# Fitting a minibinder to a sheet, its loops and a neighbouring helix

How does a small helical protein grip a surface where greasy and charged side chains lie side by side? Covering nonpolar groups usually pays, while taking water away from a charge costs energy unless a partner replaces it. Our target, a thiamine-binding protein domain-containing protein, poses this problem across a beta sheet, its loops and a nearby helix.

The target sequence: MNVVAEISIVPLGTGSPGVGRYVAACVGVLARRGIKHEVTPMGTVVEGNLDDILQAVREMHEVPFGAGAQRVVTTVHIDDRRDKQLTMEGKVRSVQERLGG

The starting minibinder, 94 residues long: HLSGGEAARARARRAPMLDAFLRILSGLLPTVQNDFTRAEKEEYFQYVIDAFGQMGPGFKEAAERLAKAAMEGNEEEMQAALESLEREKRRVLQ

Predicted complex (target, then binder):
């Protein structure tokens, strides 16, 4: 059963105001694990098996520490609907229909 | 740099994330205010401003208002700024 989730990894204590330099490495975890994902300015949307996603989140959380961060705040929002299958495209289509498009 | 069709797809993909991001931001603010150092607040709010700025100038302005209020410890202005972000969300999703 697939879930759709949003993952936000915010490294702190880096001495630099941007977090963009960690994004590629964190997205690389998802790519290596074969997890369907879409990067946005506000975080990364993923679709897949819940256990696979949670294991990826654990690894993504560690990435900034290996690159010098002193604190990482990680948030995961999980949409797990068992009455029909979720897809990232289905969520996008639903929004487009509400916006008239 | 995105073409017109790519920009529309990118905007459509951002809309579900906007609700989630505002919820995450609102839920994290007590931790930010009570537990982050000033330097950590600056890092976090720069991330917030940059992310909202990619959604439009109204979002950027409201995020800058939030950041200023948070750095000053002005909870009334923080609430007003969050309400402005919510209004911007409603505007672009309608």
């Amino acid at each position: 059963m697939n879930v759709v989730a949003e993952i936000s990894i915010v490294p702190l204590g880096t001495g630099s105001p941007g977090v963009g330099r960690y994004v590629a490495a964190c997205v690389g975890v998802l790519a290596r694990r074969g997890i369907k994902h879409e990067v946005t300015p506000m975080g990364t949307v993923v679709e897949g098996n819940l256990d696979d996603i949670l294991q990826a989140v654990r690894e993504m959380h560690e990435v900034p520490f290996g690159a010098g961060a002193q604190r990482v705040v990680t948030t995961v929002h999980i949409d797990d609907r068992r009455d029909k299958q979720l897809t990232m495209e289905g969520k996008v289509r639903s929004v487009q229909e509400r916006l008239g498009g | 740099h995105l073409s017109g069709g790519e920009a529309a797809r990118a905007r459509a993909r951002r809309a579900p994330m906007l609700d989630a991001f505002l919820r995450i931001l609102s839920g994290l603010l007590p931790t930010v205010q009570n537990d982050f150092t000033r330097a950590e607040k600056e890092e976090y709010f720069q991330y917030v401003i940059d992310a909202f700025g990619q959604m439009g100038p109204g979002f950027k302005e409201a995020a800058e208002r939030l950041a200023k209020a948070a750095m000053e410890g002005n909870e009334e202005e923080m609430q007003a700024a969050l309400e402005s972000l919510e209004r911007e969300k409603r505007r672009v999703l309608q």

All structures and outcomes here are computed rather than measured, so real binding may differ. Each variant makes one or two swaps in the binder and is compared with the running best, which is initially the starting design.

## The rim of the site

Problem: Gln46, on the binder's second helix, rests against the target's Pro17. Does isoleucine in place of Gln46 tend to improve or spoil predicted binding?

Solution: It tends to improve it, and Ile46 joins the running best. The isoleucine makes no lasting contact with the target, so contacts do not explain the gain.

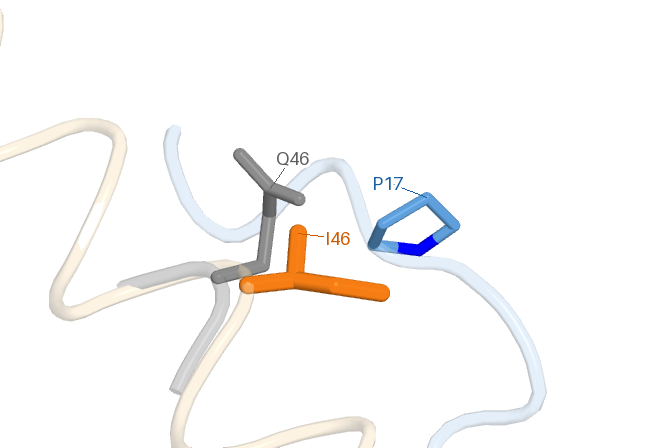
Isoleucine (orange) in place of Gln46 (gray), with the target's Pro17 in blue. Each close-up shows one of several predicted models, with close polar atoms joined by dashes; the discussion ignores those that don't recur across predictions.

Problem: Arg9, on the binder's first helix, grazes the target's Gln96. Could lysine in place of Arg9 give a tighter modelled hold?

Solution: No, the modelled hold stays similar, and Arg9 remains. Lys9 finds no steady partner, and the binder's Tyr47 loses a hydrogen bond to the backbone of target Pro41. The swap keeps the charge and probably gives up little.

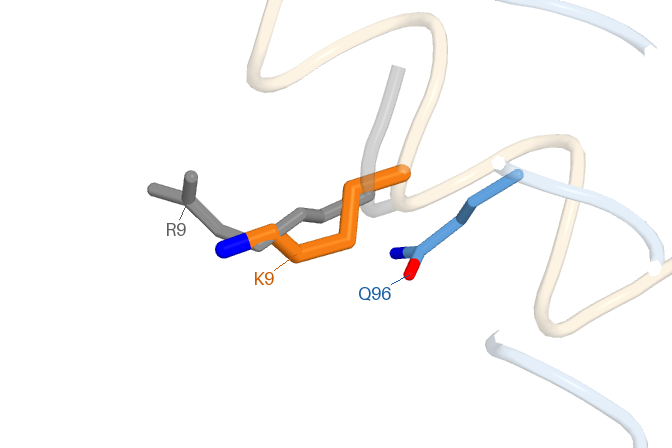
Lysine in place of Arg9, with the target's Gln96.

## The sheet and its adjoining loops

Problem: Leu28, on the first helix, lightly brushes the target's Val10 and Val73. Up, down or flat: where does histidine in place of Leu28 send predicted binding?

Solution: Flat, so Leu28 stays. His28 hydrogen-bonds to target Thr75. Among other shifts, binder Arg13 gains a salt bridge to target Glu38, while binder Tyr47 loses its backbone bond. The new polar contacts may only repay the cost of shedding water.

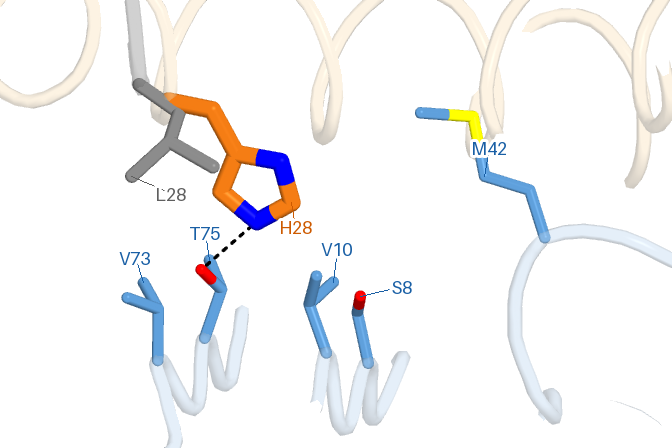
Histidine in place of Leu28, with target residues including Val10, Val73 and Thr75.

Problem: Gln54, on the second helix, leans on Pro41 in a target loop. Is valine in place of Gln54 expected to improve or spoil binding?

Solution: It seems to do neither, and Gln54 is kept. Val54 meets the same proline, and binder Tyr47 picks up target Met42. Apparently either side chain offers the proline ring enough surface.

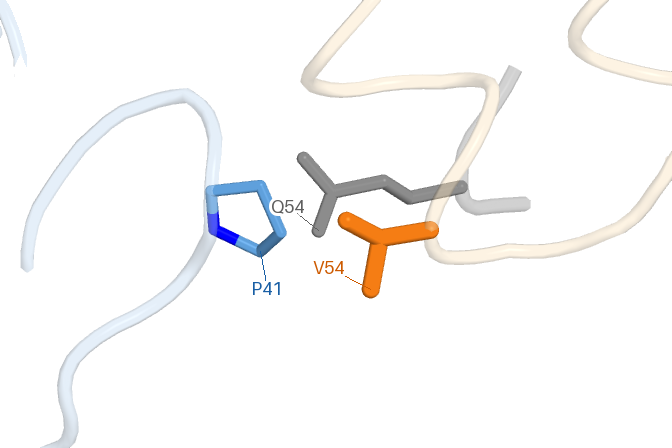
Valine in place of Gln54, with the target's Pro41.

Problem: On the first helix, Leu18 just reaches target Met42, while Arg23 forms a salt bridge with target Glu6 and lies against target His77. Could valine in place of Leu18, with lysine in place of Arg23, tighten the predicted hold?

Solution: No, the predicted hold is looser, and neither swap is kept. Val18 settles against Met42, but Lys23 holds neither of arginine's partners despite its positive charge. That loss may matter, as may valine's poor fit to helices; the pair cannot tell us which.

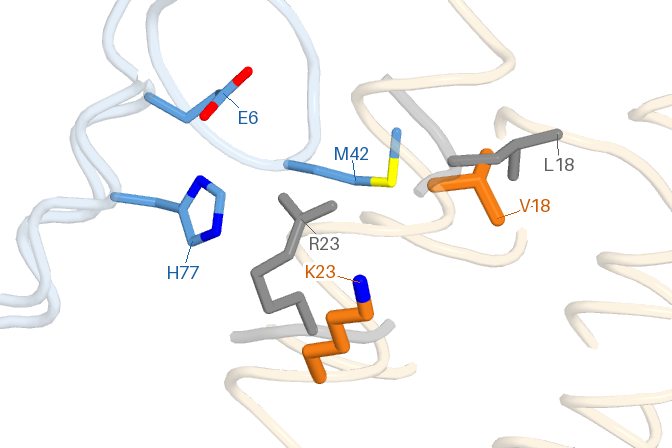
Valine in place of Leu18 and lysine in place of Arg23, with the target's Glu6, Met42 and His77.

Problem: Now take binder Arg23 alone, with its links to Glu6 and His77 on the target's sheet. With leucine in place of Arg23, is computed binding up, down or flat?

Solution: Flat, and Arg23 stays. Leu23 gives up the salt bridge and only skims His77, while binder Tyr47 trades its backbone bond for contact with target Val19. The bridge thus looks dispensable here, perhaps because water competes for both charges.

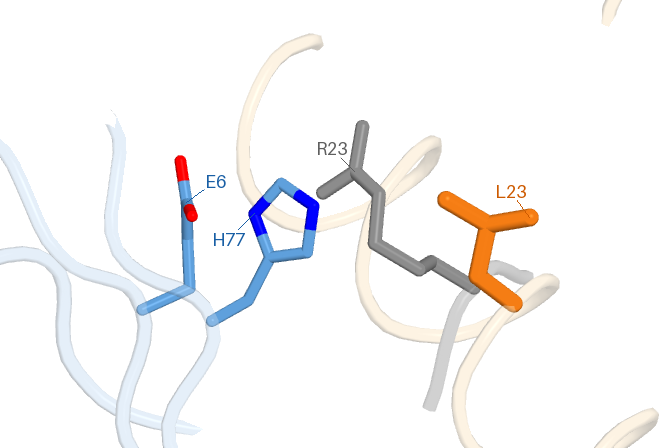
Leucine in place of Arg23, with the target's Glu6 and His77.

Problem: Phe21, on the first helix, presses on target Met42. Phe36, in a binder loop, covers the target's Leu12, Arg71 and Val73. Does tyrosine in place of both Phe21 and Phe36 tend to improve or spoil modelled binding?

Solution: It tends to spoil it, so both swaps are dropped. The rings keep their partners, but their surroundings shift. Binder Met17 and Glu43 gain contacts, while binder Arg23, Ile24 and Tyr47 lose links to target His77, Ser8 and Pro41, respectively. An added hydroxyl may be awkward to bury at either position.

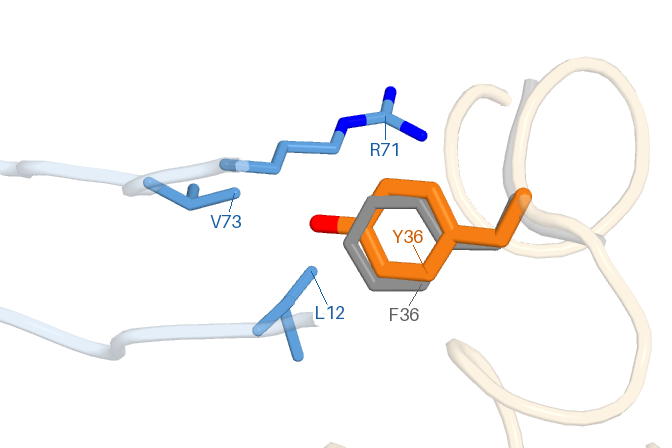
Tyrosine in place of Phe36, with the target's Leu12, Arg71 and Val73.

Problem: Ala20, on the first helix, sits against target Glu6. Glu40, on the second, touches target Leu12 and forms a salt bridge with target Arg71. Could tyrosine in place of Ala20, with aspartate in place of Glu40, give a tighter computed hold?

Solution: No, the computed hold is looser, and the running best stands. The binder cannot be placed reliably on the target, so we have no new contacts to read. A bulky ring might crowd the sheet, or a shorter acid might fall short of Arg71.

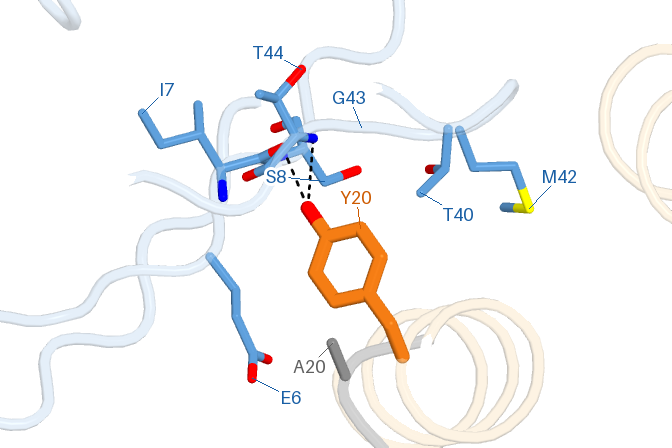
Tyrosine in place of Ala20, with target residues including Glu6, Ser8 and Met42.

## Around the target's Pro41 and Met42

Problem: Ala51, on the binder's second helix, touches target Pro41. Up, down or flat: what does leucine in place of Ala51 do to predicted binding?

Solution: Down, so Ala51 remains. Leu51 still meets Pro41 but adds no partner, and binder Tyr47 loses its hydrogen bond to that proline's backbone. The larger side chain probably needs more room than this spot offers.

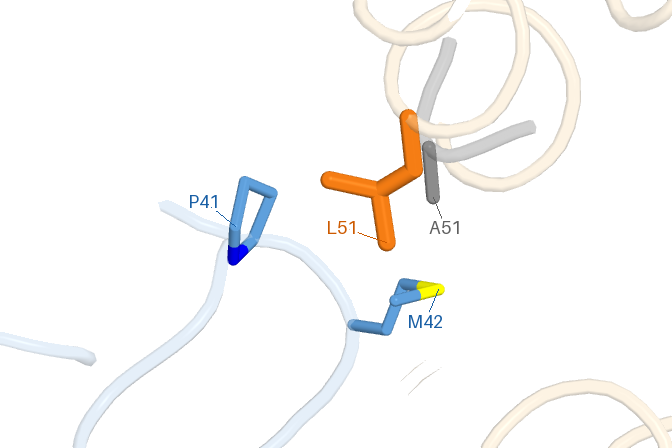
Leucine in place of Ala51, with the target's Pro41 and Met42.

Problem: Return to binder Phe21, whose ring lies on target Met42. Is methionine in place of Phe21 predicted to improve or spoil binding?

Solution: It is predicted to improve it greatly, and Met21 enters the running best. It reaches the target's Thr40 and Pro41 as well as Met42. The binder's Ile24, Tyr47 and Phe52 also close around Met42, although Tyr47 loses its bond to Pro41. A slim, flexible chain plausibly follows the loop better than a rigid ring and lets its neighbours draw in.

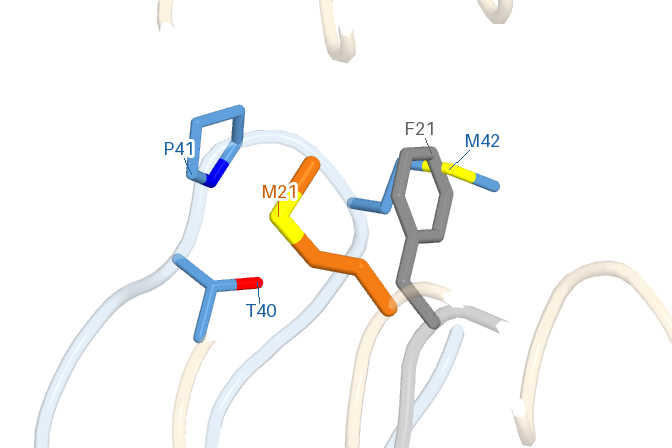
Methionine in place of Phe21, with the target's Thr40, Pro41 and Met42.

Problem: Binder Met21 now spans the target's Thr40, Pro41 and Met42. Could leucine in place of Met21 tighten the modelled hold?

Solution: No, the modelled hold is far looser, and Met21 stays. Leu21 keeps Pro41 and Met42 but misses Thr40, while binder Met17 gains contact with Pro41. Leucine and methionine are both nonpolar and similar in size, so unbranched shape and reach are the likely difference.

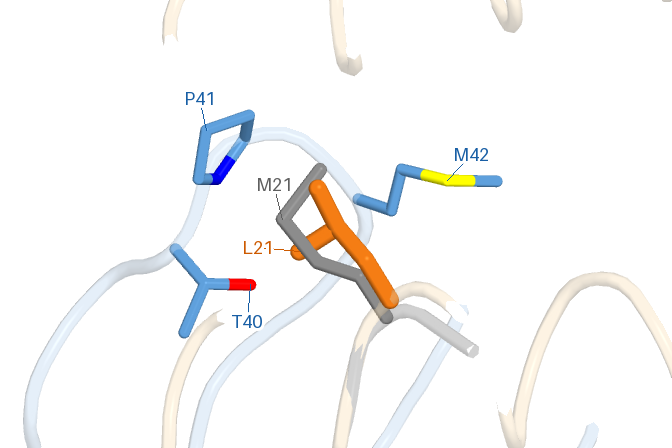
Leucine in place of Met21, with the target's Thr40, Pro41 and Met42.

Problem: Leu25, on the first helix, makes glancing contact with target Met42. With tryptophan in place of Leu25, is expected binding up, down or flat?

Solution: Down, and Leu25 is retained. Trp25 still only grazes Met42, and binder Tyr47 loses its contact there. The big ring seems to disturb nearby packing without adding any of its own.

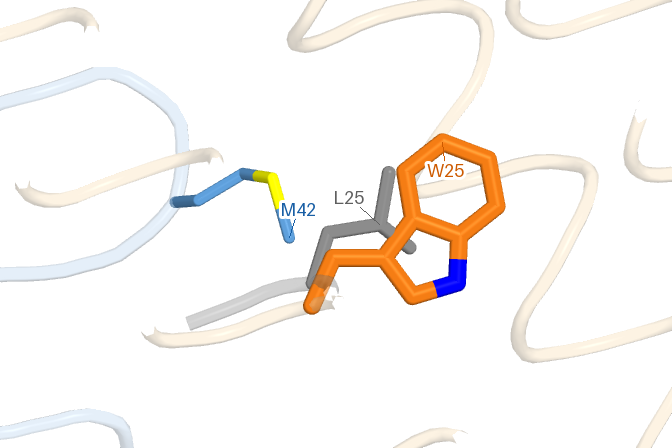
Tryptophan in place of Leu25, with the target's Met42.

Problem: Binder Ala20 lies against target Glu6, whereas Glu72, on the binder's third helix, has no regular target partner. Does serine in place of Ala20, with aspartate in place of Glu72, tend to improve or spoil predicted binding?

Solution: It seems to do neither, and the pair is set aside. Ser20 still meets Glu6, Asp72 stays out of the interface, and binder Met17 picks up target Pro41. Both swaps are probably too mild to alter the fit.

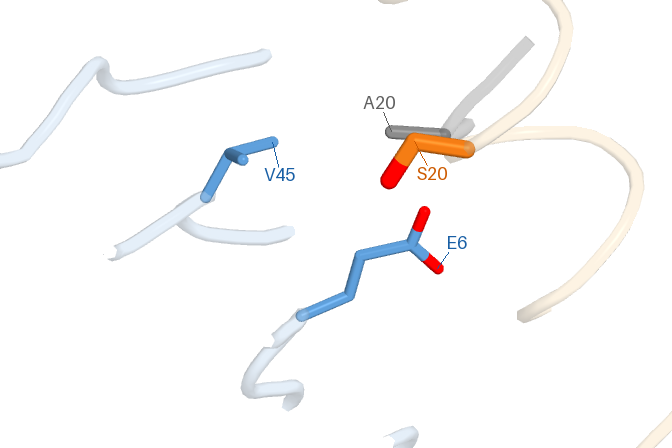
Serine in place of Ala20, with the target's Glu6 and Val45.

Problem: In the running best, Ala51 nestles against both Pro41 and Met42 of the target. Could phenylalanine in place of Ala51 give a tighter predicted hold?

Solution: No, a far looser one is predicted, so Ala51 stays. Phe51 keeps only Pro41. Binder Met21 and Gln54 lose that proline, and binder Ile24 loses Met42. Gains elsewhere, including a salt bridge from binder Asp35 to target Arg71, do not compensate. As with leucine, bulk is the likely trouble, here apparently wedging the binder off the loop.

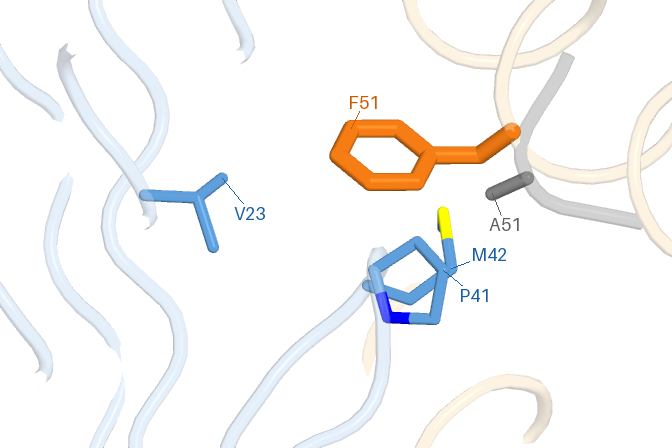
Phenylalanine in place of Ala51, with the target's Val23, Pro41 and Met42.

## Along the binder's first helix

Problem: Binder Ile24 contacts the target's Ser8 and Met42. Up, down or flat: how does tryptophan in place of Ile24 move computed binding?

Solution: Flat, and Ile24 is kept. Trp24 retains both partners and spreads over the target's Glu6, Ile7, Gly43, Thr44 and Thr75. Much of that added surface is polar, so covering it may cost as much as it earns.

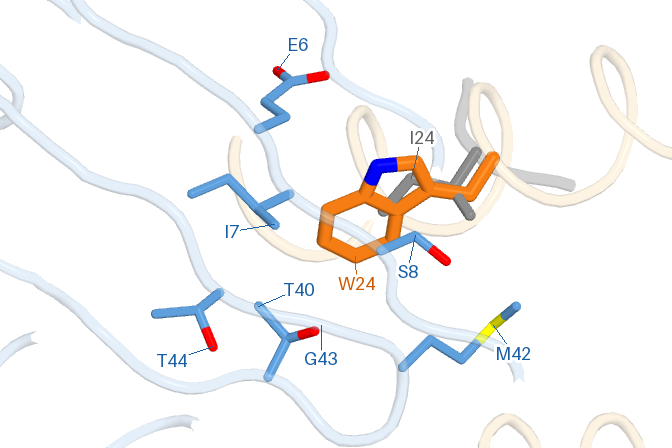
Tryptophan in place of Ile24, with target residues including Glu6, Ser8, Met42 and Thr44.

Problem: Binder Arg23 still pairs with target Glu6 and rests on target His77. Does glutamine in place of Arg23 tend to improve or spoil modelled binding?

Solution: It tends to spoil it, so Arg23 remains. Gln23 touches and hydrogen-bonds to His77 but lets go of Glu6, while binder Met17 gains target Pro41. The missing salt bridge is unlikely to be the whole reason, since leucine is tolerated in an earlier running best. Perhaps either arginine's reach or leucine's greasiness serves, and glutamine offers neither.

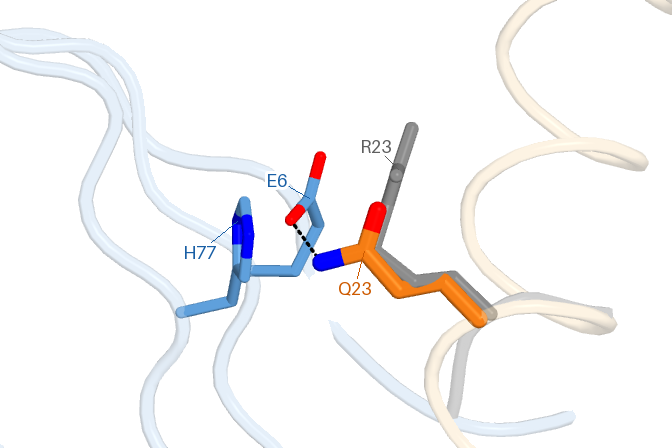
Glutamine in place of Arg23, with the target's Glu6 and His77.

Problem: Binder Pro16 only brushes Val92 on the target's helix, and binder Ala20 meets target Glu6. Could leucine in place of Pro16, with serine in place of Ala20, tighten the expected hold?

Solution: Yes, a tighter hold is expected, and both swaps are carried forward. Leu16 lies along the target's Lys91, Val92 and Val95, while Ser20 lightly touches target Glu6 and Val45. Binder Arg9 and Ala12 also reach Val92, and binder Arg13 forms a salt bridge with target Glu38, though binder Ala15 loses Val95. Leucine offers more nonpolar surface and the backbone hydrogen that proline lacks. That may explain the gain, since Ser20 appears neutral in its other pairing, but neither swap is tested alone.

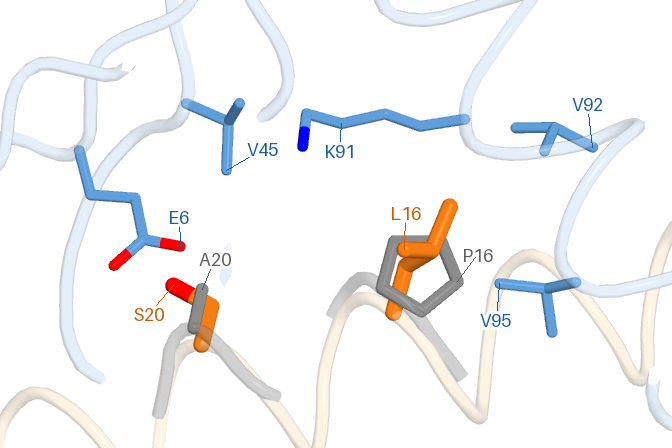
Leucine in place of Pro16 and serine in place of Ala20, with the target's Glu6, Val45, Lys91, Val92 and Val95.

## The whole interface

The best design overall carries Leu16, Ser20, Met21 and Ile46. It is predicted to bind far better than the start, and its interface is modelled with confidence.

Its sequence: HLSGGEAARARARRALMLDSMLRILSGLLPTVQNDFTRAEKEEYFIYVIDAFGQMGPGFKEAAERLAKAAMEGNEEEMQAALESLEREKRRVLQ

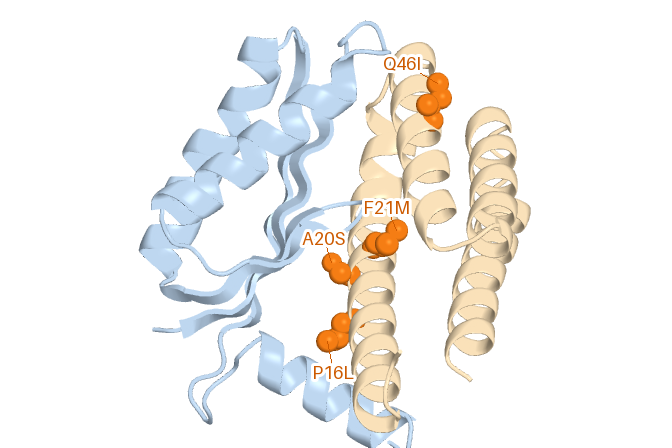
The final complex, with the target in pale blue, the binder in pale orange and the side chains that differ from the start as orange spheres.

What, then, does this target want? Above all, the predictions favor a close, largely nonpolar fit around its Pro41 and Met42. The binder supplies this with a flexible methionine at 21 and a small alanine at 51, supported by Met17, Ile24, Tyr47, Phe52 and Met55. Along the target's helix, the favored design sets Ala12 and Leu16 against target Val92 and Val95, with binder Arg9 and Arg13 pairing with target Glu89 and Glu38.

On the sheet, the predictions favor arginine over glutamine at binder position 23, facing target Glu6 and His77, though leucine is tolerated. Binder Phe36 and Glu40 cover target Leu12 and Arg71, and binder Glu43 hydrogen-bonds to the target's Gly13 and Thr14, but no variant isolates their worth. Isoleucine is favored over glutamine at binder position 46 for no evident reason.

The predictions argue against bulk at binder position 51, tryptophan at 25, and leucine or phenylalanine where methionine fits at 21. They favor side chains shaped to the target's loop over those that simply touch more of its surface.